Engineer: The target is a replication protein from Saprospiraceae, with this sequence: MIFQYTQIPNKLLDTHLPNLTESELKILLVIIRQTNGWIDKHTGKRKTKDRITQSQFRIKTGLSKRIISKTLKMLSDKDLISIYDRKHNLLKNSLERRGQPVLLYSLNPVHFATSTSAQSILN

The starting minibinder is: DDFDWQDLFDDPEVDQILEKNGMSVYEFADLLEENYPAFKKKEDSAKQFMEEYEKSGMSLKEFLEKVLKIKLKQ

Folding the sequences together gives this model.
Amino acid sequence: MIFQYTQIPNKLLDTHLPNLTESELKILLVIIRQTNGWIDKHTGKRKTKDRITQSQFRIKTGLSKRIISKTLKMLSDKDLISIYDRKHNLLKNSLERRGQPVLLYSLNPVHFATSTSAQSILN
Amino acid sequence: DDFDWQDLFDDPEVDQILEKNGMSVYEFADLLEENYPAFKKKEDSAKQFMEEYEKSGMSLKEFLEKVLKIKLKQ
């Protein structure tokens, strides 16, 4: 039997883990799985941002909508994730995210990339 | 806490309609932006949209055809 794996940034485990709540860790793992575990077949690189719905967050984490929204705000305020509109514009705060029908998520490479590969995460 | 546009785009019935018609959520958003004033003005609540749908007595497919001015597969 061969296990399938998702790569997890070492900095999550080595730097950020003690300062994360359980809900924050769950949300980060969902984002990592959605963005780092998939390879774009045209570029050969992992997706750096992708759409994740509230239902996907609820199903994968077991958290309520309210806790998910709060947790995403906490991660964004810590600058650990970046959130974008459907046109790939960065949404910096809760006000800019209001009314958006489609949200795209990524890790913020500043806090997760090694010195050698920040650009590959942003791709 | 209110029913927002993200909740509408996450609805399973909407997903089924879009899939049957080969329409992405990006195309759906563009059609709504073109044809539905509250969406175009970036109001954060889809409550008015859902209330209009509920009062119409139409299926969701029929209501979307009316609002978006398009024909959709059943």
């Amino acid at each position: 039997m061969i296990f399938q794996y998702t790569q997890i940034p070492n900095k999550l485990l080595d730097t950020h883990l003690p300062n994360l709540t359980e809900s924050e860790l769950k949300i980060l793992l969902v984002i990592i799985r959605q963005t780092n575990g998939w390879i774009d077949k045209h570029t050969g690189k992992r997706k750096t941002k992708d759409r994740i719905t509230q239902s996907q967050f609820r199903i994968k984490t077991g958290l309520s909508k309210r806790i998910i929204s709060k947790t995403l705000k906490m991660l964004s305020d810590k600058d650990l994730i970046s959130i974008y509109d459907r046109k790939h514009n960065l949404l910096k705060n809760s006000l800019e995210r209001r009314g958006q029908p489609v949200l795209l998520y990524s890790l913020n490479p500043v806090h997760f990339a090694t010195s050698t590969s920040a650009q590959s995460i942003l791709n | 806490d209110d029913f927002d546009w993200q909740d509408l785009f996450d609805d399973p019935e909407v997903d089924q309609i879009l899939e049957k018609n080969g329409m992405s959520v990006y195309e759906f958003a563009d059609l709504l932006e073109e044809n539905y004033p509250a969406f175009k003005k970036k109001e954060d609540s889809a409550k008015q949209f859902m209330e209009e749908y509920e009062k119409s007595g139409m299926s969701l497919k029929e209501f979307l055809e009316k609002v978006l001015k398009i024909k959709l597969k059943q």

Analyst: All structures and binding effects here are predicted by computation, not measured in a laboratory.

Engineer: The first trial is K42S, at a binder loop lysine that only grazes target G99. What happens?

Analyst: Predicted binding is improved, and K42S is carried forward. The serine makes no lasting contact, but binder W5 now meets target G99, and packing against target R98 passes from binder D44 to E43. Removing a positive charge near that arginine may help.

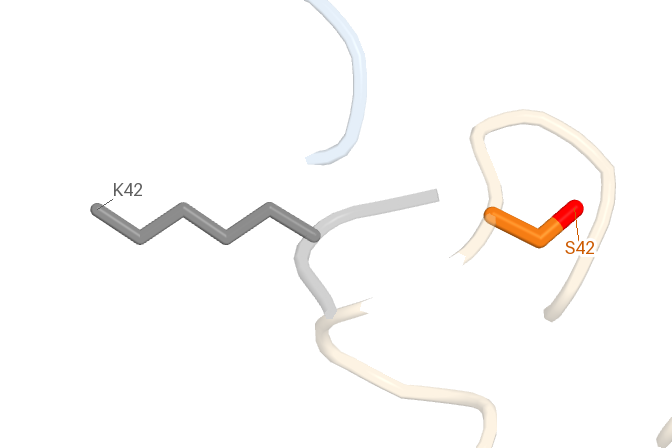
K42S, with the old binder overlaid on the new pose and no target residue near enough to draw; close-ups show old side chains gray, new ones orange and target residues blue. Each close-up shows one of several predicted models, with close polar atoms joined by dashes; the discussion ignores those that don't recur across predictions.

Engineer: What about A29I+E43Q? A29, in helix 3, rests against target R86, and E43, in helix 4, forms a salt bridge with target R98.

Analyst: The modelled interface deteriorates sharply. I29 also reaches target P101, Q43 trades the salt bridge for a hydrogen bond, and binder F9 leaves target V102. The isoleucine may crowd its neighbours, though the mutations aren't separated.

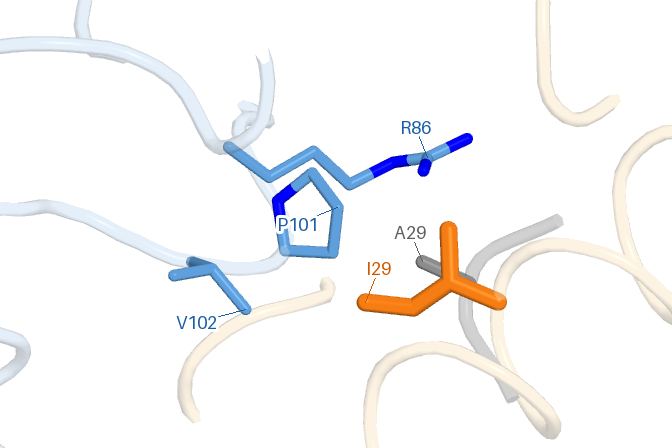
A29I with target R86, P101 and V102.

Engineer: And F9L? This helix 1 phenylalanine lies against target P101 and V102, and its backbone hydrogen-bonds to target R51.

Analyst: Predicted binding is essentially unchanged, so F9 stays. Leucine keeps only P101, and binder D10 loses its hydrogen bond to target T53. New contacts from binder D2 and D4 to target R98 may compensate.

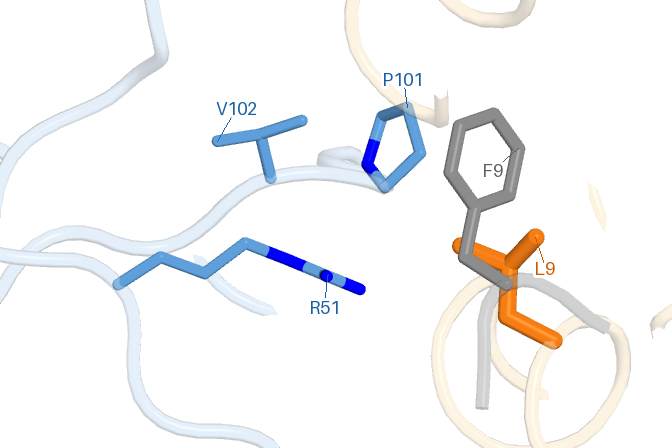
F9L with target R51, P101 and V102.

Engineer: In D7M+E43D, both old residues make salt bridges, D7 with target K65 and E43 with target R98. How does it fare?

Analyst: It is predicted to bind more weakly. D43 keeps its bridge, but M7 hardly reaches K65, and binder W5 slips off target G99. The missing charge pair at position 7 is a plausible cause.

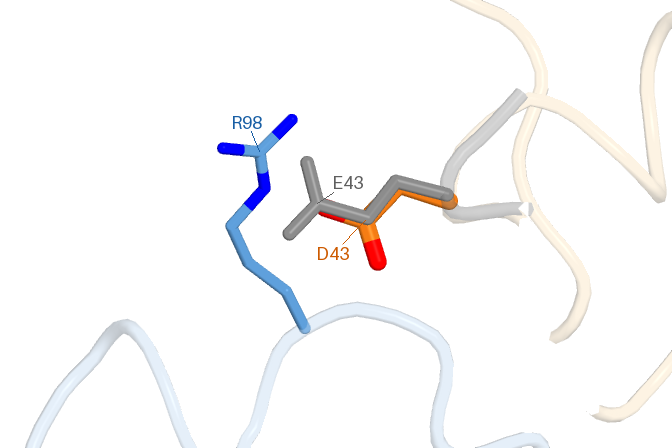
E43D with target R98.

Engineer: Next is D15E+A38N+E43P. Of these binder residues, only E43 holds the target, through R98.

Analyst: There is no real predicted change, and nothing is kept. E15 and N38 make no lasting contact, while proline still lies against R98. The salt bridge at position 43 therefore looks dispensable.

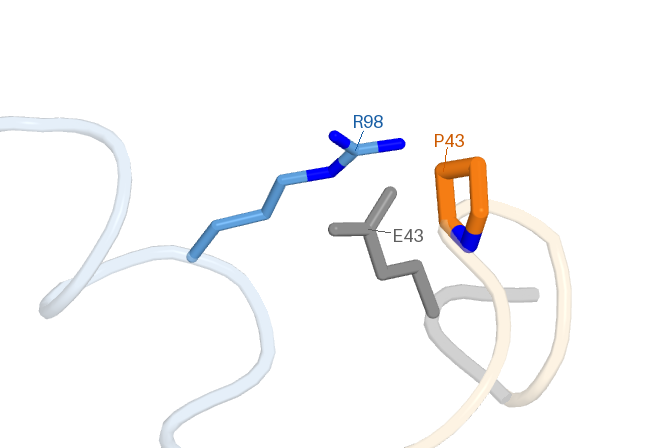
E43P with target R98.

Engineer: What does A29I+F39Y do? A29 touches target R86, and the loop residue F39 touches target P101.

Analyst: It brings a large predicted loss, with no reliable placement of the binder. Both trials containing A29I fare badly, which suggests limited room there, although the tyrosine could contribute.

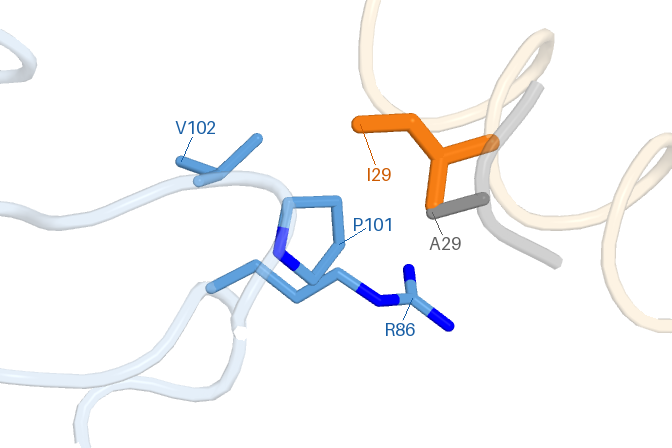
A29I with target R86, P101 and V102.

Engineer: How about K41F, at a binder loop lysine with no lasting target contact?

Analyst: Predicted binding stays about level, and the mutation is set aside. F41 settles against target P101 as binder F39 leaves it, so one ring apparently just replaces another.

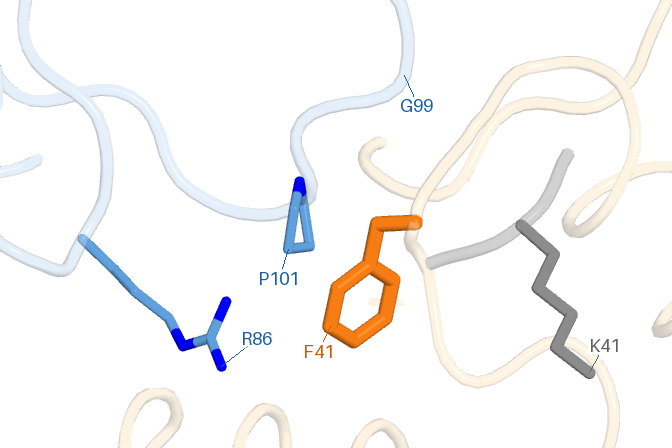
K41F with target R86, G99 and P101, the old binder overlaid on the new pose.

Engineer: Now L8F+E43P. L8, in helix 1, has no stable hold on the target, while E43 pairs with target R98.

Analyst: The modelled interface improves, making this the best design so far. P43 lies against R98, F8 makes no lasting target contact, and binder Q6 leaves target P101. Those contacts don't explain the gain. Since E43P appeared in a neutral trial, F8 may help by supporting the binder's fold, but it isn't tested alone.

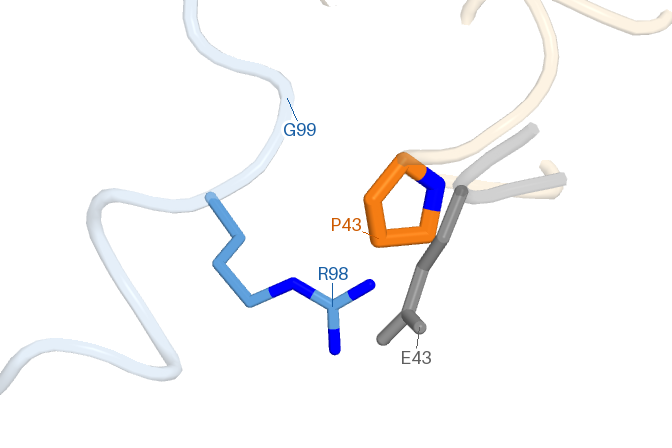
E43P with target R98 and G99.

Engineer: What about E33Q+Y36D+K41F? E33 forms salt bridges with target R86 and K87, while Y36 and K41 have no regular target partner.

Analyst: This is a predicted gain, and all three mutations are carried forward. Q33 only brushes R86, D36 makes no lasting contact, and F41 again replaces binder F39 on target P101. Binder D44 loses its bridge to target R98, but binder D4 now hydrogen-bonds to the backbone of target G99, and binder Q6 pairs backbone to backbone with target Q100. That closer fit to the target loop may outweigh the lost bridges, though no single mutation can be credited.

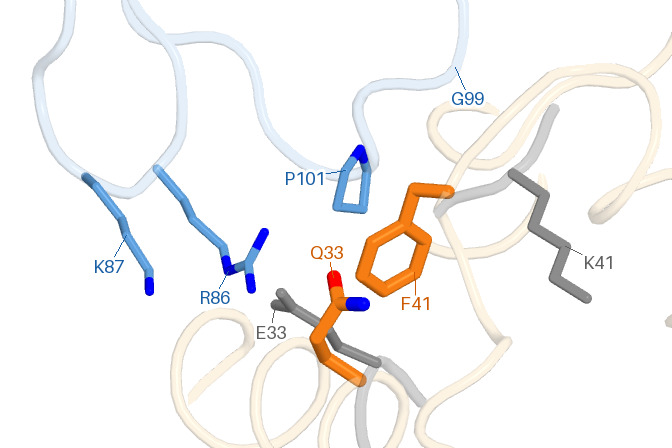
E33Q and K41F with target R86, K87, G99 and P101.

Engineer: Then D1E+V25A+F41M? D1 skims target K65, V25 in helix 3 sits against target R51 and V102, and F41 covers target P101.

Analyst: Predicted binding is greatly reduced, and no dependable pose emerges. Alanine could leave a hollow where valine met the target, and methionine lacks a flat ring to lay against proline. Either might matter.

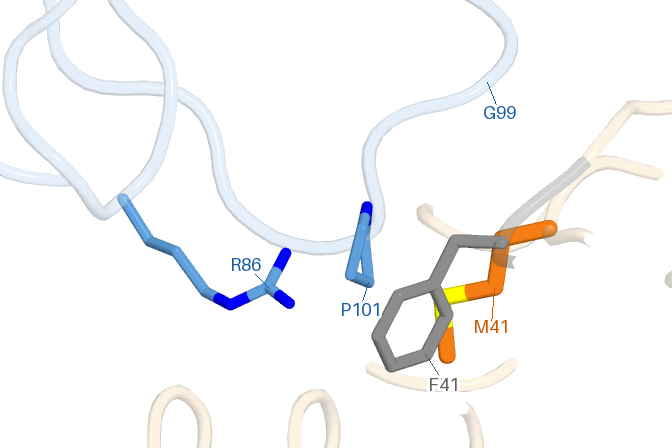
F41M with target R86, G99 and P101.

Engineer: And F8L+F9L? F8 has no steady partner on the target, while F9 touches target P101 and bonds through its backbone to target R51.

Analyst: The design is predicted to bind much more weakly. L9 keeps both interactions, L8 makes none, and binder A29 gains target P101. However, binder W5 loses target G99, and binder Q6 loses its backbone bond to target Q100. F9L alone was neutral in an earlier design, so losing F8, or both rings together, may unsettle helix 1.

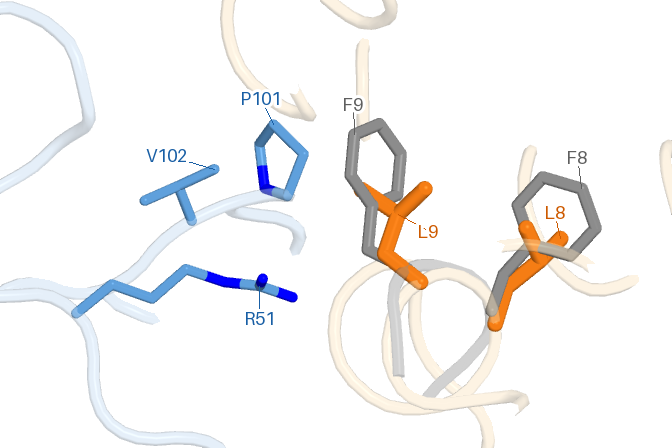
F9L and F8L with target R51, P101 and V102.

Engineer: Consider F9H+D10G+Q33G. F9 meets target R51 and P101, D10 hydrogen-bonds to target T53 and S55, and Q33 is marginally in touch with target R86.

Analyst: The predicted loss is large, and the binder's position becomes uncertain. Glycine removes the carboxylate that accepted hydrogen bonds from S55's backbone and the nearby hydroxyls, and it tends to loosen helices. Histidine also makes position 9 more polar. Any of these could contribute.

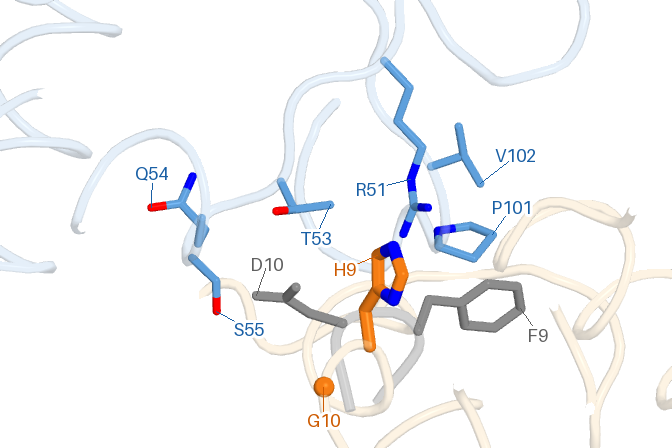
F9H and D10G overlaid on the earlier design's pose, with target R51, T53, Q54, S55, P101 and V102.

Engineer: What follows from D7W+F41L? D7 pairs with target K65, and F41 rests on target P101.

Analyst: The modelled interface deteriorates badly, leaving no trustworthy pose. Tryptophan cannot form the salt bridge, and leucine gives up the ring. Both trials that remove D7 fare worse, hinting that its charge matters, though each includes another mutation.

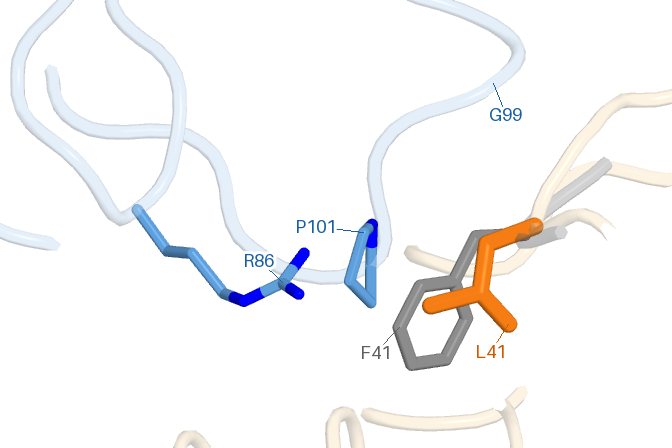
F41L with target R86, G99 and P101.

Engineer: How does D4K+Y26H+D30N do? D4 bonds to the backbone of target G99, Y26 lies across target R86, V102 and L104, and D30 pairs with R86.

Analyst: Predicted binding falls steeply, without a credible binding arrangement. Trading acids for a lysine and a neutral amide probably suits this arginine-rich surface poorly, and histidine offers less hydrophobic area than tyrosine. Their shares can't be separated.

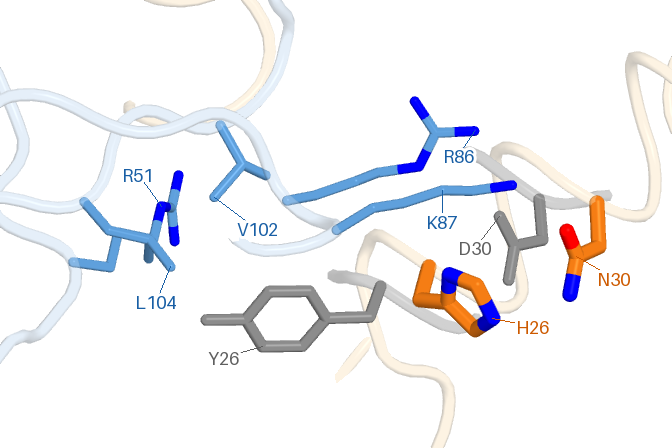
Y26H and D30N overlaid on the earlier design's pose, with target R51, R86, K87, V102 and L104.

Engineer: And V25A+A29V+D30L, all in helix 3? V25 contacts target R51 and V102, A29 touches target R86, and D30 forms a salt bridge with it.

Analyst: That gives a large predicted loss, and the binder finds no convincing placement. Shrinking position 25, enlarging 29 and removing the charge at 30 each echo earlier losing combinations. This helix face seems to need a close match of size and charge.

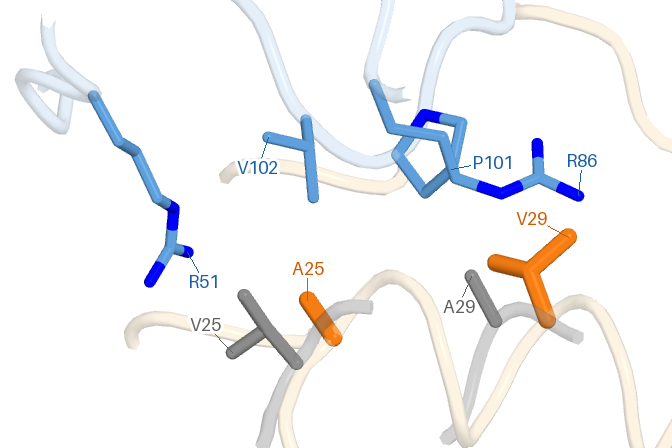
V25A and A29V overlaid on the earlier design's pose, with target R51, R86, P101 and V102.

Engineer: What about D2E+D4H+S42N? D2 grazes target K65, D4 hydrogen-bonds to the backbone of target G99, and S42 lightly touches G99.

Analyst: Predicted binding is strongly reduced. E2 makes no lasting contact, H4 just brushes target R98, and N42 still only skims G99. Binder P43 loses G99, and binder D10 packs less against target S55. Losing D4's hydrogen bond is a likely contributor, though it isn't isolated.

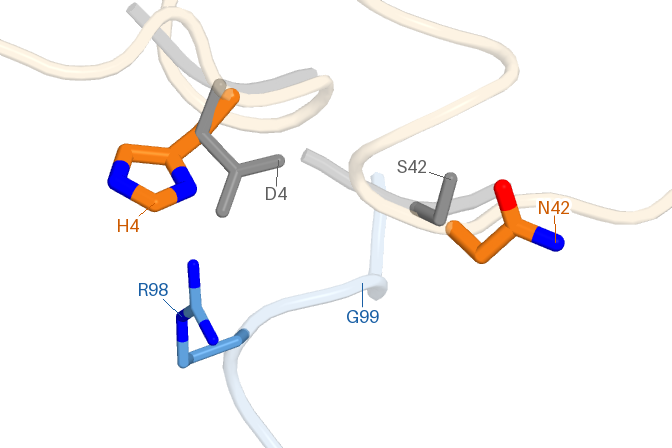
D4H and S42N with target R98 and G99.

Engineer: Which design comes out best overall?

Analyst: The one carrying L8F+E33Q+Y36D+K41F+K42S+E43P, which is predicted to bind far more tightly than the start, with a confidently modelled interface: DDFDWQDFFDDPEVDQILEKNGMSVYEFADLLQENDPAFKFSPDSAKQFMEEYEKSGMSLKEFLEKVLKIKLKQ

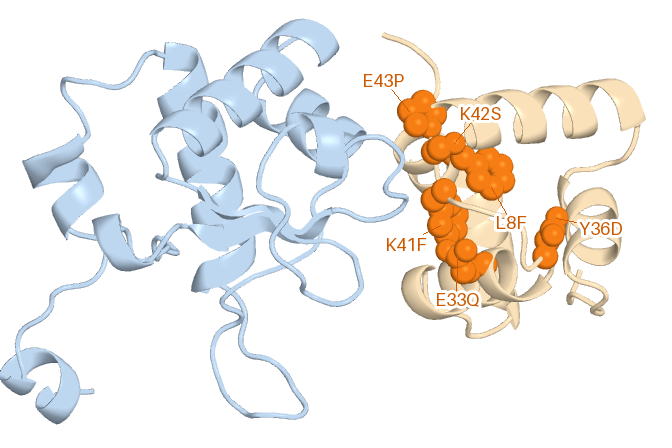
The whole final complex, with the target pale blue, the binder pale orange and side chains that differ from the start as orange spheres.

Engineer: So what does this target want from a binder?

Analyst: The predictions favor a close wrap around the target loop from R98 to V102. Binder W5, F9 and F41 put rings against P101, P43 rests on R98 and G99, and D4 and Q6 hydrogen-bond to the loop's backbone. They also favor acids at binder positions 7, 10 and 30, facing target K65, T53 and S55, and R86 respectively. Helix 3 fits with a hydrophobic V25, an aromatic Y26 and a small A29. Serine is preferred over lysine at 42, and F8 may provide indirect support, whereas the salt bridges from 33 and 43 appear expendable.

The changes to avoid are adding bulk at 29, shrinking 25, removing the acids at 4, 7, 10 or 30, and stripping rings from 26, from 41, or from 8 and 9 together. Those warnings come from combined mutations, so each is an inference about what the predictions favor.